# Variants of an antibody Fv against a STAS/SEC14 domain-containing protein

The target is a STAS/SEC14 domain-containing protein from Methylococcaceae.

Target sequence, which may be one domain of the protein: MSYQLIKSFDSESWIKLSGKLTVHDFQELQSLAKLSLERFGQFRLLVELDGFQGWSREPGWEDSFFIEEDGNQISRIAFIGDEHWKDDVYMFTGKPMRKTAIEFFSQEQFVQAKAWLSEKNAHSIFLE

Starting Fv, numbered sequentially along each chain, with H: marking heavy-chain and L: light-chain residues: VH: QVQLVQSGAEVKKPGASVKVSCKASGYTYKNVLFHWVRQAPGQGLEWMGRIYYRFSPTKYAPRLQDRVTMTRDTSTSTVYMELSSLRSEDTAVYYCARTGILGISPNEYWGQGTTVTVSS VL: DVVMTQSPLSLPVTLGQPASISCKSSQSLLDYNGYSELNWFQQRPGQSPRRLIYEASNRDSGVPDRFSGSGSGTDFTLKISRVEAEDVGVYYCMQDLGMTWTFGQGTRLEIK

Predicted structure:
Amino acid sequence: MSYQLIKSFDSESWIKLSGKLTVHDFQELQSLAKLSLERFGQFRLLVELDGFQGWSREPGWEDSFFIEEDGNQISRIAFIGDEHWKDDVYMFTGKPMRKTAIEFFSQEQFVQAKAWLSEKNAHSIFLE
Amino acid sequence: QVQLVQSGAEVKKPGASVKVSCKASGYTYKNVLFHWVRQAPGQGLEWMGRIYYRFSPTKYAPRLQDRVTMTRDTSTSTVYMELSSLRSEDTAVYYCARTGILGISPNEYWGQGTTVTVSS
Amino acid sequence: DVVMTQSPLSLPVTLGQPASISCKSSQSLLDYNGYSELNWFQQRPGQSPRRLIYEASNRDSGVPDRFSGSGSGTDFTLKISRVEAEDVGVYYCMQDLGMTWTFGQGTRLEIK
């Protein structure tokens, strides 16, 4: 398993990615997000890259996997890891072309990442 | 099966622009990159840039970044490369190619090429 | 900027004999996992390029096993164990680290 759920509370989850992320494990992470959105109407995610080695080379990545719903579904995603992953993560997630706020933080910026993840974004207040 | 079908040959005068299309037939995945590569007569392959099909961000070769624009239209499964301020040295065969993002998909496809001739 | 240098640029070969093409990169092509992001392409006369090898040594689907790639970091080799008439064409190494591409100059393989 290439991910570990560290913490989940309210509409916020923390995961750790290690090794190579597989298509299967990514589908499981999308299911986690969908369940949180169903229950709370929003979702905020912290992703720690710890010994992360990128993505498995396999069929299936070309399809549309990341949450594709428009508007106010996933509010924020904070990535924490070595800076050399930043551009690949932005390519994979589609920043800046998404309404979801996505930011990348270094390992030394863990506190800043948590604070940023808790901020109310410019997203519509209609979600309340 | 995916096939990449490019628009037909073009003859242009110096200073004009050319816009080459590359249409994906069959099922088209969205988390793919389209690359453009050109080949002048008797010369090697030169990478021009790529576009991320799903979200449209581009990256261009530094030599060409002031003259090249890449766009896409997901409703027609088509990508475009436009080269402006044409010069005689832009005479080449222009290829499109499709790969997965991050290089993590095994498949790669190439168009048949489009000949662009720039002459006075 | 990454510079890719191939040798030889012209390679006449007798049918049935081996062929070897060298490619050198001005920078290491190792990704963060230790894989070399080096590809080999074949372009037959009048055709579009076709990928033969990815990640320095992995054959693409449908590529005959007489083609093999080796090397790591900056120095790479494409070998054809026994050249066939259909192998005539130009061979390019290409780096794709960072999802941007740089081709070598090409090596023209001909039957002598």

All structures and effects on binding described here are computed predictions, not measurements.

1. The variant carrying H:tyrosine 52 to isoleucine shows a large loss of predicted affinity. In the starting design, H:Tyr52 of CDR-H2 lies against target Met91 and hydrogen-bonds to its backbone. Isoleucine is shorter and has neither a ring nor a hydroxyl, so it probably cannot reproduce this arrangement. The variant cannot be placed reliably on the target, and the starting design remains the parent, the best design so far and the basis of the next step.

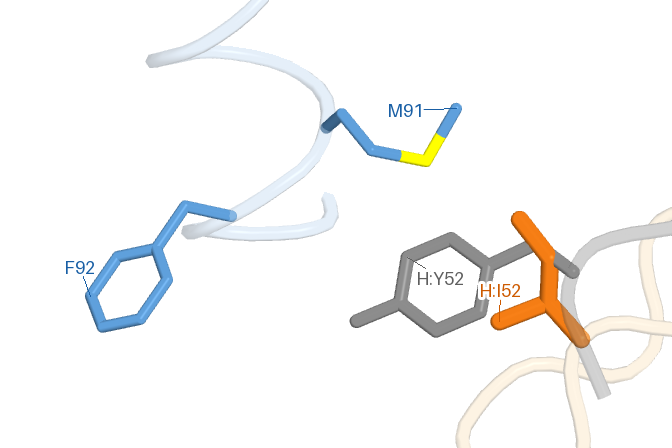
H:tyrosine 52 to isoleucine, with the old side chain in gray, the new one in orange, and target Met91 and Phe92 in blue. Throughout, dashed lines are the polar contacts of just the one model drawn; the text goes by what most predictions agree on, which may be fewer bonds.

2. Changing H:proline 106 to glutamate appears to impair predicted binding. The CDR-H3 proline rests against target Glu58 and Pro59, whereas the glutamate only grazes target Arg57, and the salt bridge from H:Arg98 to target Glu62 disappears. The rigid proline may help to shape the loop, and a negative charge is probably unwelcome beside two target glutamates. The edit is dropped.

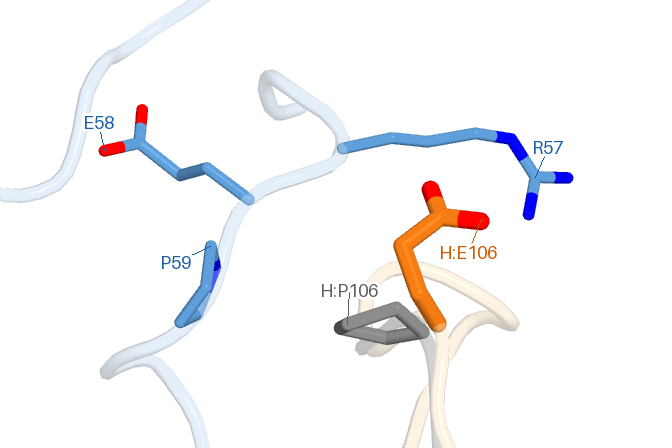
H:proline 106 to glutamate, beside target Arg57, Glu58 and Pro59.

3. Where H:tyrosine 52 is changed to phenylalanine, the binder's modelled affinity falls sharply. Phenylalanine keeps the ring that meets target Met91 and lacks only the hydroxyl that bonds to that residue's backbone, yet no dependable complex is predicted. Together with step 1, this suggests that hydrophobic bulk is not enough here and that the hydroxyl matters in this parent. The tyrosine stays.

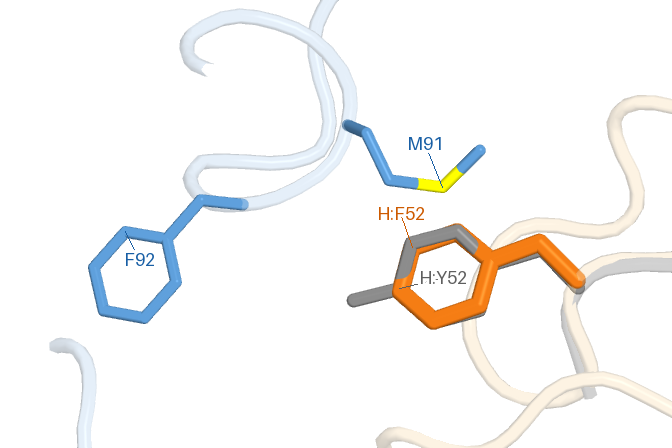
H:tyrosine 52 to phenylalanine, laid onto the parent's pose, with target Met91 and Phe92.

4. Following the paired edits H:tyrosine 29 to histidine and H:leucine 33 to methionine, computed binding is essentially unaltered. In CDR-H1, H:Tyr29 leans on target Glu62 and Asp63; the histidine still meets the glutamate and forms a hydrogen bond to the aspartate. H:Met33 reaches target Met91, where the leucine had no consistent contact. The two edits may each be neutral or may offset one another, and neither is carried forward.

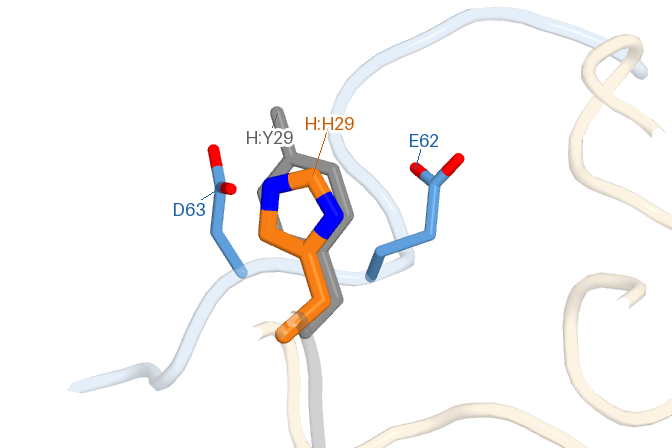
H:tyrosine 29 to histidine, with target Glu62 and Asp63.

5. Predicted affinity after changing H:valine 32 to glycine is greatly reduced. The valine, also in CDR-H1, sits against target Glu62, and without it the Fv has no well-defined position on the target. Glycine removes the side chain and frees the backbone, so it may both leave a gap and loosen the neighbouring H:Lys30 and H:Asn31, whose backbones bond to that of the same glutamate. The parent is retained.

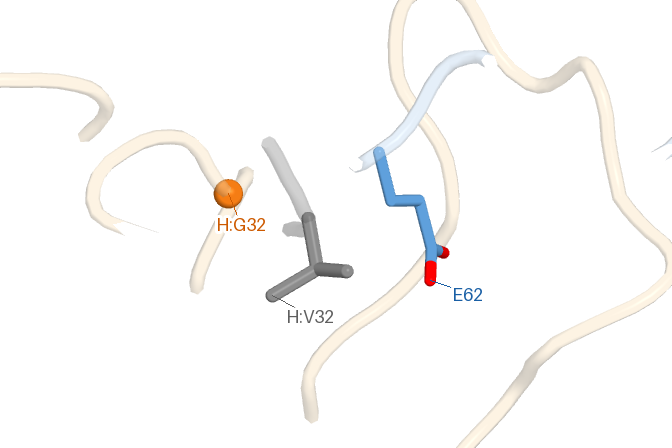
H:valine 32 to glycine, next to target Glu62.

6. The variant carrying L:asparagine 33 to serine shows a large gain in predicted affinity. The CDR-L1 asparagine touches target Gln53 and hydrogen-bonds to its backbone. Serine keeps such a bond and adds another, from its own backbone to target Lys20. Nearby, L:Tyr32 gains contact with target Trp85, and L:Tyr35 with target Arg57. The shorter polar side chain plausibly lets the whole loop settle closer to the target. This variant becomes the parent.

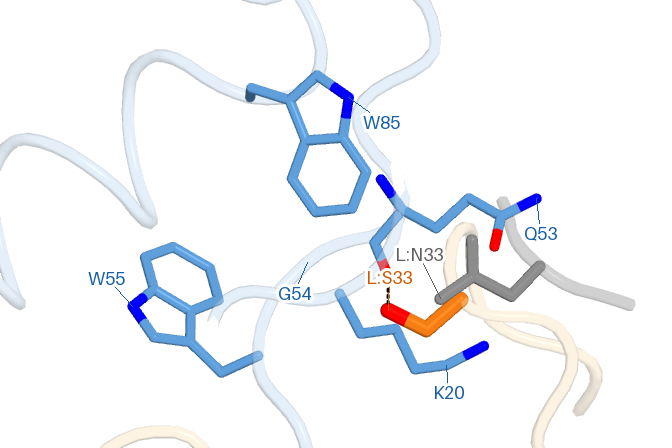
L:asparagine 33 to serine, among target Lys20, Gln53, Gly54, Trp55 and Trp85.

7. Changing L:aspartate 31 to asparagine together with L:tyrosine 32 to isoleucine appears to impair modelled binding severely. In the parent, L:Asp31 forms a salt bridge with target Arg57, and L:Tyr32 lies against target His84 and Trp85. The variant yields no trustworthy structure of the complex. One edit removes a complementary charge and the other a flat ring suited to aromatic neighbours, so either or both could be responsible. Both are discarded.

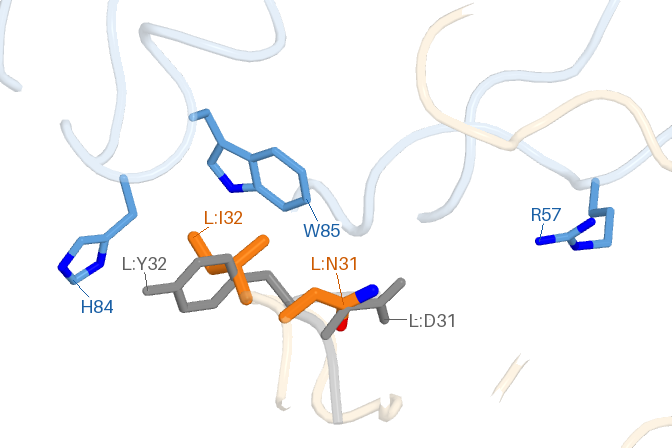
L:aspartate 31 to asparagine and L:tyrosine 32 to isoleucine, with target Arg57, His84 and Trp85.

8. Where L:glutamate 55 is changed to aspartate, expected affinity is preserved. Either acid at this CDR-L2 position contacts target Arg57 and forms a salt bridge with it, which suggests that the charge matters more than the length of the side chain. Elsewhere, H:Phe55 loses its contact with target Arg98 at no evident cost. As the edit brings no advantage, the glutamate stays.

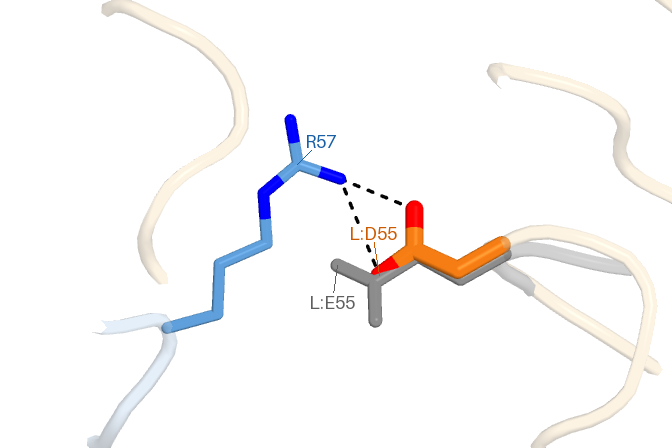
L:glutamate 55 to aspartate, beside target Arg57.

9. Following the edit of L:serine 33 to alanine, predicted binding is reduced. Alanine only brushes target Gln53, and the hydrogen bonds to the backbone of that residue and to target Lys20 are both gone. Small size alone therefore seems not to explain step 6. Asparagine is polar but larger, and alanine is small but has no hydroxyl, so the position appears to favor a side chain that is both short and able to hydrogen-bond. The serine is kept.

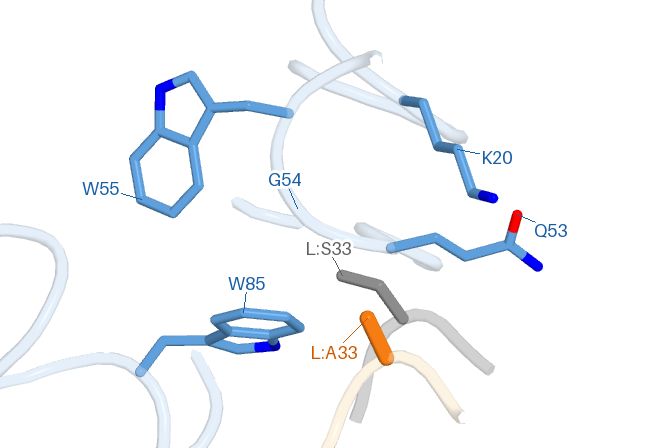
L:serine 33 to alanine, among target Lys20, Gln53, Gly54, Trp55 and Trp85.

10. Computed affinity after changing H:glycine 103 to glutamate and H:asparagine 107 to serine is much lower. In the parent these CDR-H3 residues make only marginal contact, H:Gly103 with target Arg57 and H:Asn107 with target Glu62, and the variant's binding mode is too uncertain to describe. Such light contacts do not explain the loss. A glutamate might seem to suit the nearby arginine, but the loop may need the small size or backbone freedom of glycine. The effects of the two edits cannot be separated, and neither is kept.

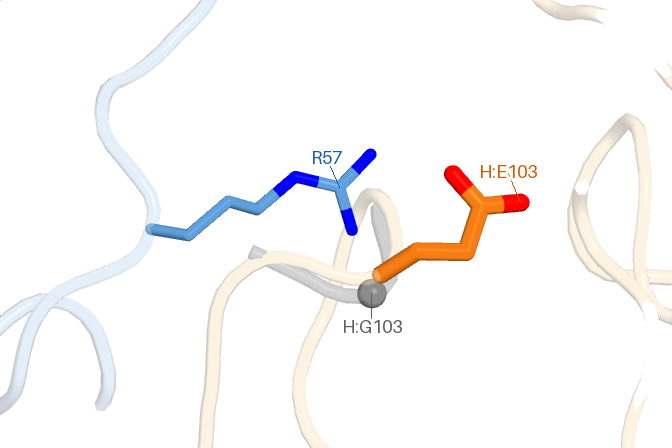
H:glycine 103 to glutamate, near target Arg57.

11. The variant combining H:serine 56 to glycine with H:isoleucine 104 to leucine shows a gain in predicted affinity. Neither residue at H:56, in CDR-H2, has a lasting contact with the target. In CDR-H3, H:Leu104 lies against target Trp55 and Trp61 as the isoleucine did, but lacks its backbone hydrogen bond with target Glu58. The contacts thus give no clear reason for the gain. Leucine may fit the tryptophans better, or glycine may relax CDR-H2, but neither edit is tested alone. Both pass into the new parent.

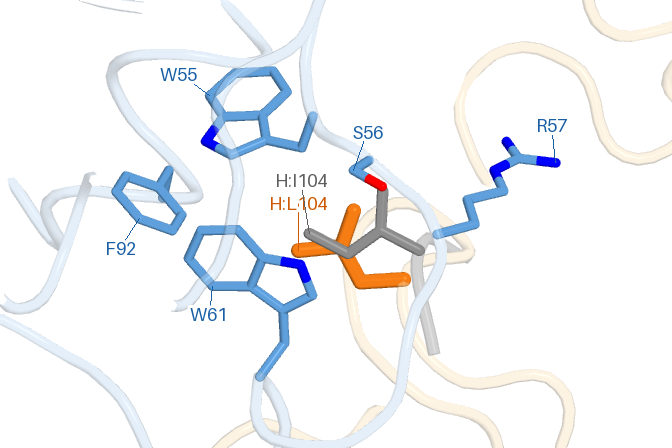
H:isoleucine 104 to leucine, with target Trp55, Ser56, Arg57, Trp61 and Phe92.

12. Changing H:arginine 54 to lysine appears to have no appreciable effect on predicted binding. The CDR-H2 arginine rests on target Glu68 and forms a salt bridge with it. Lysine keeps the contact without the bridge and hydrogen-bonds to target Ser64, while H:Asn31 gains hydrogen bonds to target Glu68 and the backbone of target Asp63. One set of polar interactions seems to compensate for another, and the parent keeps its arginine.

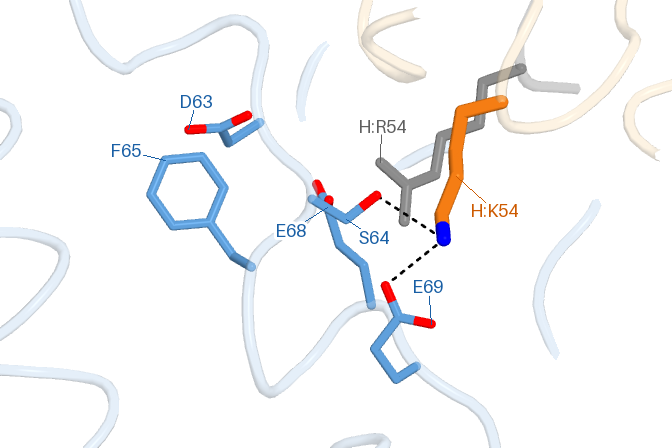
H:arginine 54 to lysine, with target Asp63, Ser64, Phe65, Glu68 and Glu69.

13. Where H:tyrosine 29 is changed to phenylalanine, modelled affinity holds steady. The ring meets target Glu62 and Asp63 with or without its hydroxyl. This agrees with the tolerance of histidine in step 4 and contrasts with step 3, where the same substitution removes a hydroxyl that is bonded to the target. The edit is not adopted.

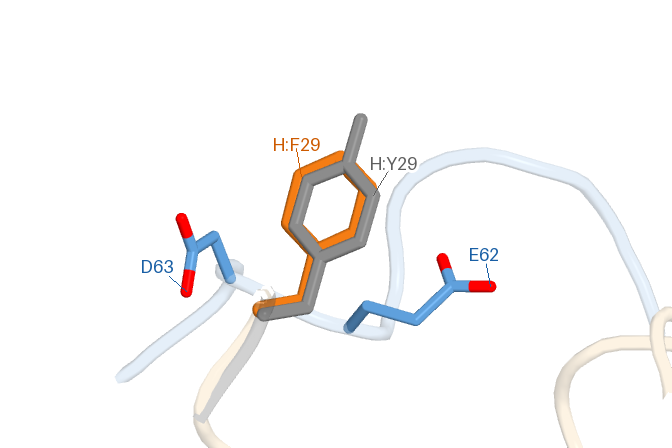
H:tyrosine 29 to phenylalanine, beside target Glu62 and Asp63.

14. Following the edit of H:phenylalanine 55 to glycine, expected binding is about the same. The CDR-H2 phenylalanine covers target Gly94, Met97 and Arg98, whereas glycine scarcely reaches the methionine. H:Tyr29 also loses its packing against target Asp63, H:Asn31 its packing against target Glu62, and H:Gly103 its backbone hydrogen bond to target Arg57. The contacts do not explain why these losses cost so little, although the ring seems less important than its position suggests. The parent is unchanged.

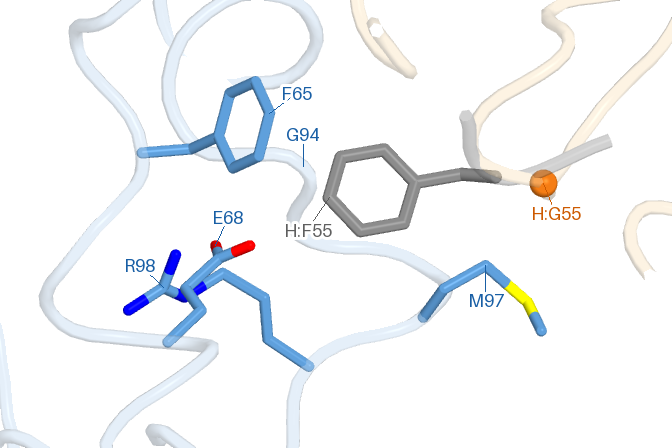
H:phenylalanine 55 to glycine, with target Phe65, Glu68, Gly94, Met97 and Arg98.

15. Predicted affinity after changing H:proline 57 to serine is improved. The proline has no persistent contact with the target, and the serine only skims target Lys95 and Met97. The clearer changes lie elsewhere: H:Lys30 gains a salt bridge with target Glu69, and H:Phe55 comes against target Glu68. The benefit is therefore probably indirect, with release of the proline's backbone constraint allowing CDR-H2 and its neighbouring loop to adjust. This variant becomes the parent.

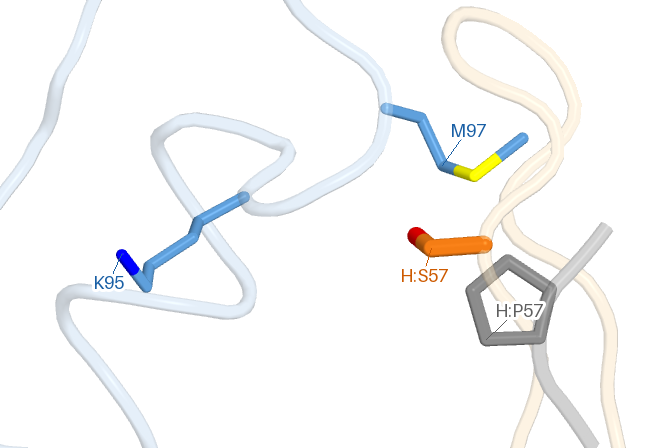
H:proline 57 to serine, near target Lys95 and Met97.

16. The variant carrying H:serine 57 to glutamate shows a loss of predicted affinity. The serine's light touch on target Lys95 and Met97 gives way to no stable contact, despite the lysine's opposite charge. H:Tyr52 regains its hydrogen bond to the backbone of target Met91, absent in the parent, and H:Phe55 recovers contact with target Met97. However, H:Asn31 and H:Arg54 both lose contact with target Phe66, and H:Arg54 no longer bonds to the backbone of target Ser64. Since serine outperforms both proline and glutamate, a small, uncharged and unconstrained residue may seat this loop best. The serine is retained.

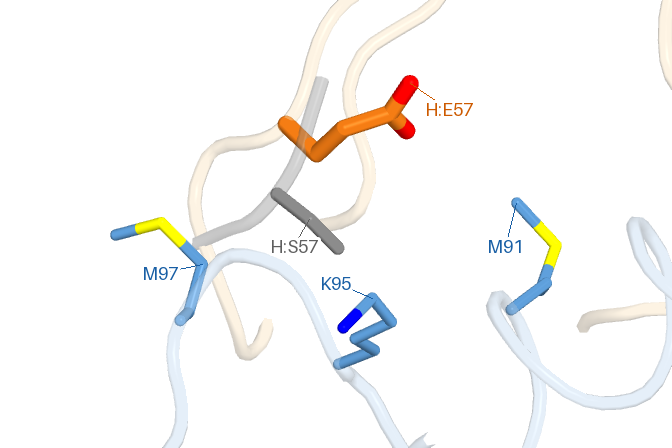
H:serine 57 to glutamate, with target Met91, Lys95 and Met97.

The best design of the series is the parent from step 15, which is predicted to bind far better than the starting Fv and has a confidently modelled interface. It carries L:asparagine 33 to serine, H:serine 56 to glycine, H:proline 57 to serine and H:isoleucine 104 to leucine.

Its sequence is: VH: QVQLVQSGAEVKKPGASVKVSCKASGYTYKNVLFHWVRQAPGQGLEWMGRIYYRFGSTKYAPRLQDRVTMTRDTSTSTVYMELSSLRSEDTAVYYCARTGILGLSPNEYWGQGTTVTVSS VL: DVVMTQSPLSLPVTLGQPASISCKSSQSLLDYSGYSELNWFQQRPGQSPRRLIYEASNRDSGVPDRFSGSGSGTDFTLKISRVEAEDVGVYYCMQDLGMTWTFGQGTRLEIK

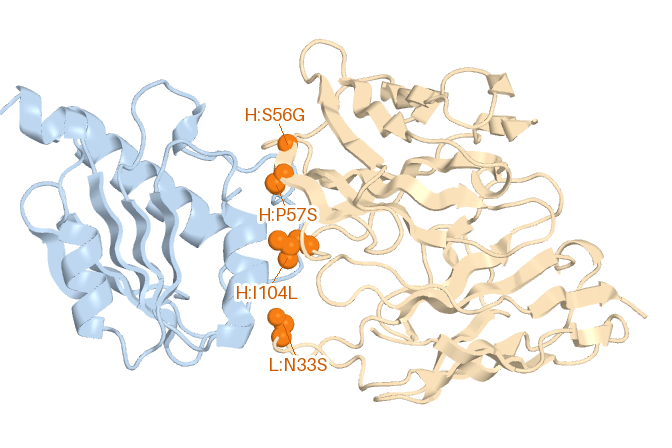
The whole final complex, with the target in pale blue, the binder in pale orange and the side chains that differ from the start as orange spheres.

Taken together, the predictions favor a binder with a hydrophobic centre and complementary charges around it. In the final model, H:Ile101, H:Leu102 and H:Leu104 between them cover target Trp55, Trp61, Met91 and Phe92, while H:Leu33, H:Tyr52 and L:Met99 also surround the methionine. Tyrosine is strongly preferred at H:52, although its hydrogen bond is absent from the final model and may not be the whole reason. Target Arg57 is met by the acidic L:Asp31, L:Glu37 and L:Glu55, the last of which can equally be aspartate. Target Glu62 pairs with H:Arg98 and is flanked by H:Val32 and H:Ser105, and target Glu69 pairs with H:Lys30 and H:Arg54. Several of these positions are never varied, so their roles rest on modelled contacts alone.

The predictions also favor serine at L:33, where it bonds to the target's backbone, serine at H:57, and glycine at H:56 in combination with leucine at H:104. They tolerate other aromatic rings at H:29, lysine at H:54 and even glycine at H:55, at least in the parents tested. They disfavor isoleucine or phenylalanine at H:52, glycine at H:32, alanine at L:33, and glutamate at H:57 or H:106. L:Asp31 with L:Tyr32, and H:Gly103 with H:Asn107, are best left in place, though each is tested only as a pair. A basic target residue nearby is not reason enough to introduce glutamate, since every variant here that does so is predicted to bind less well.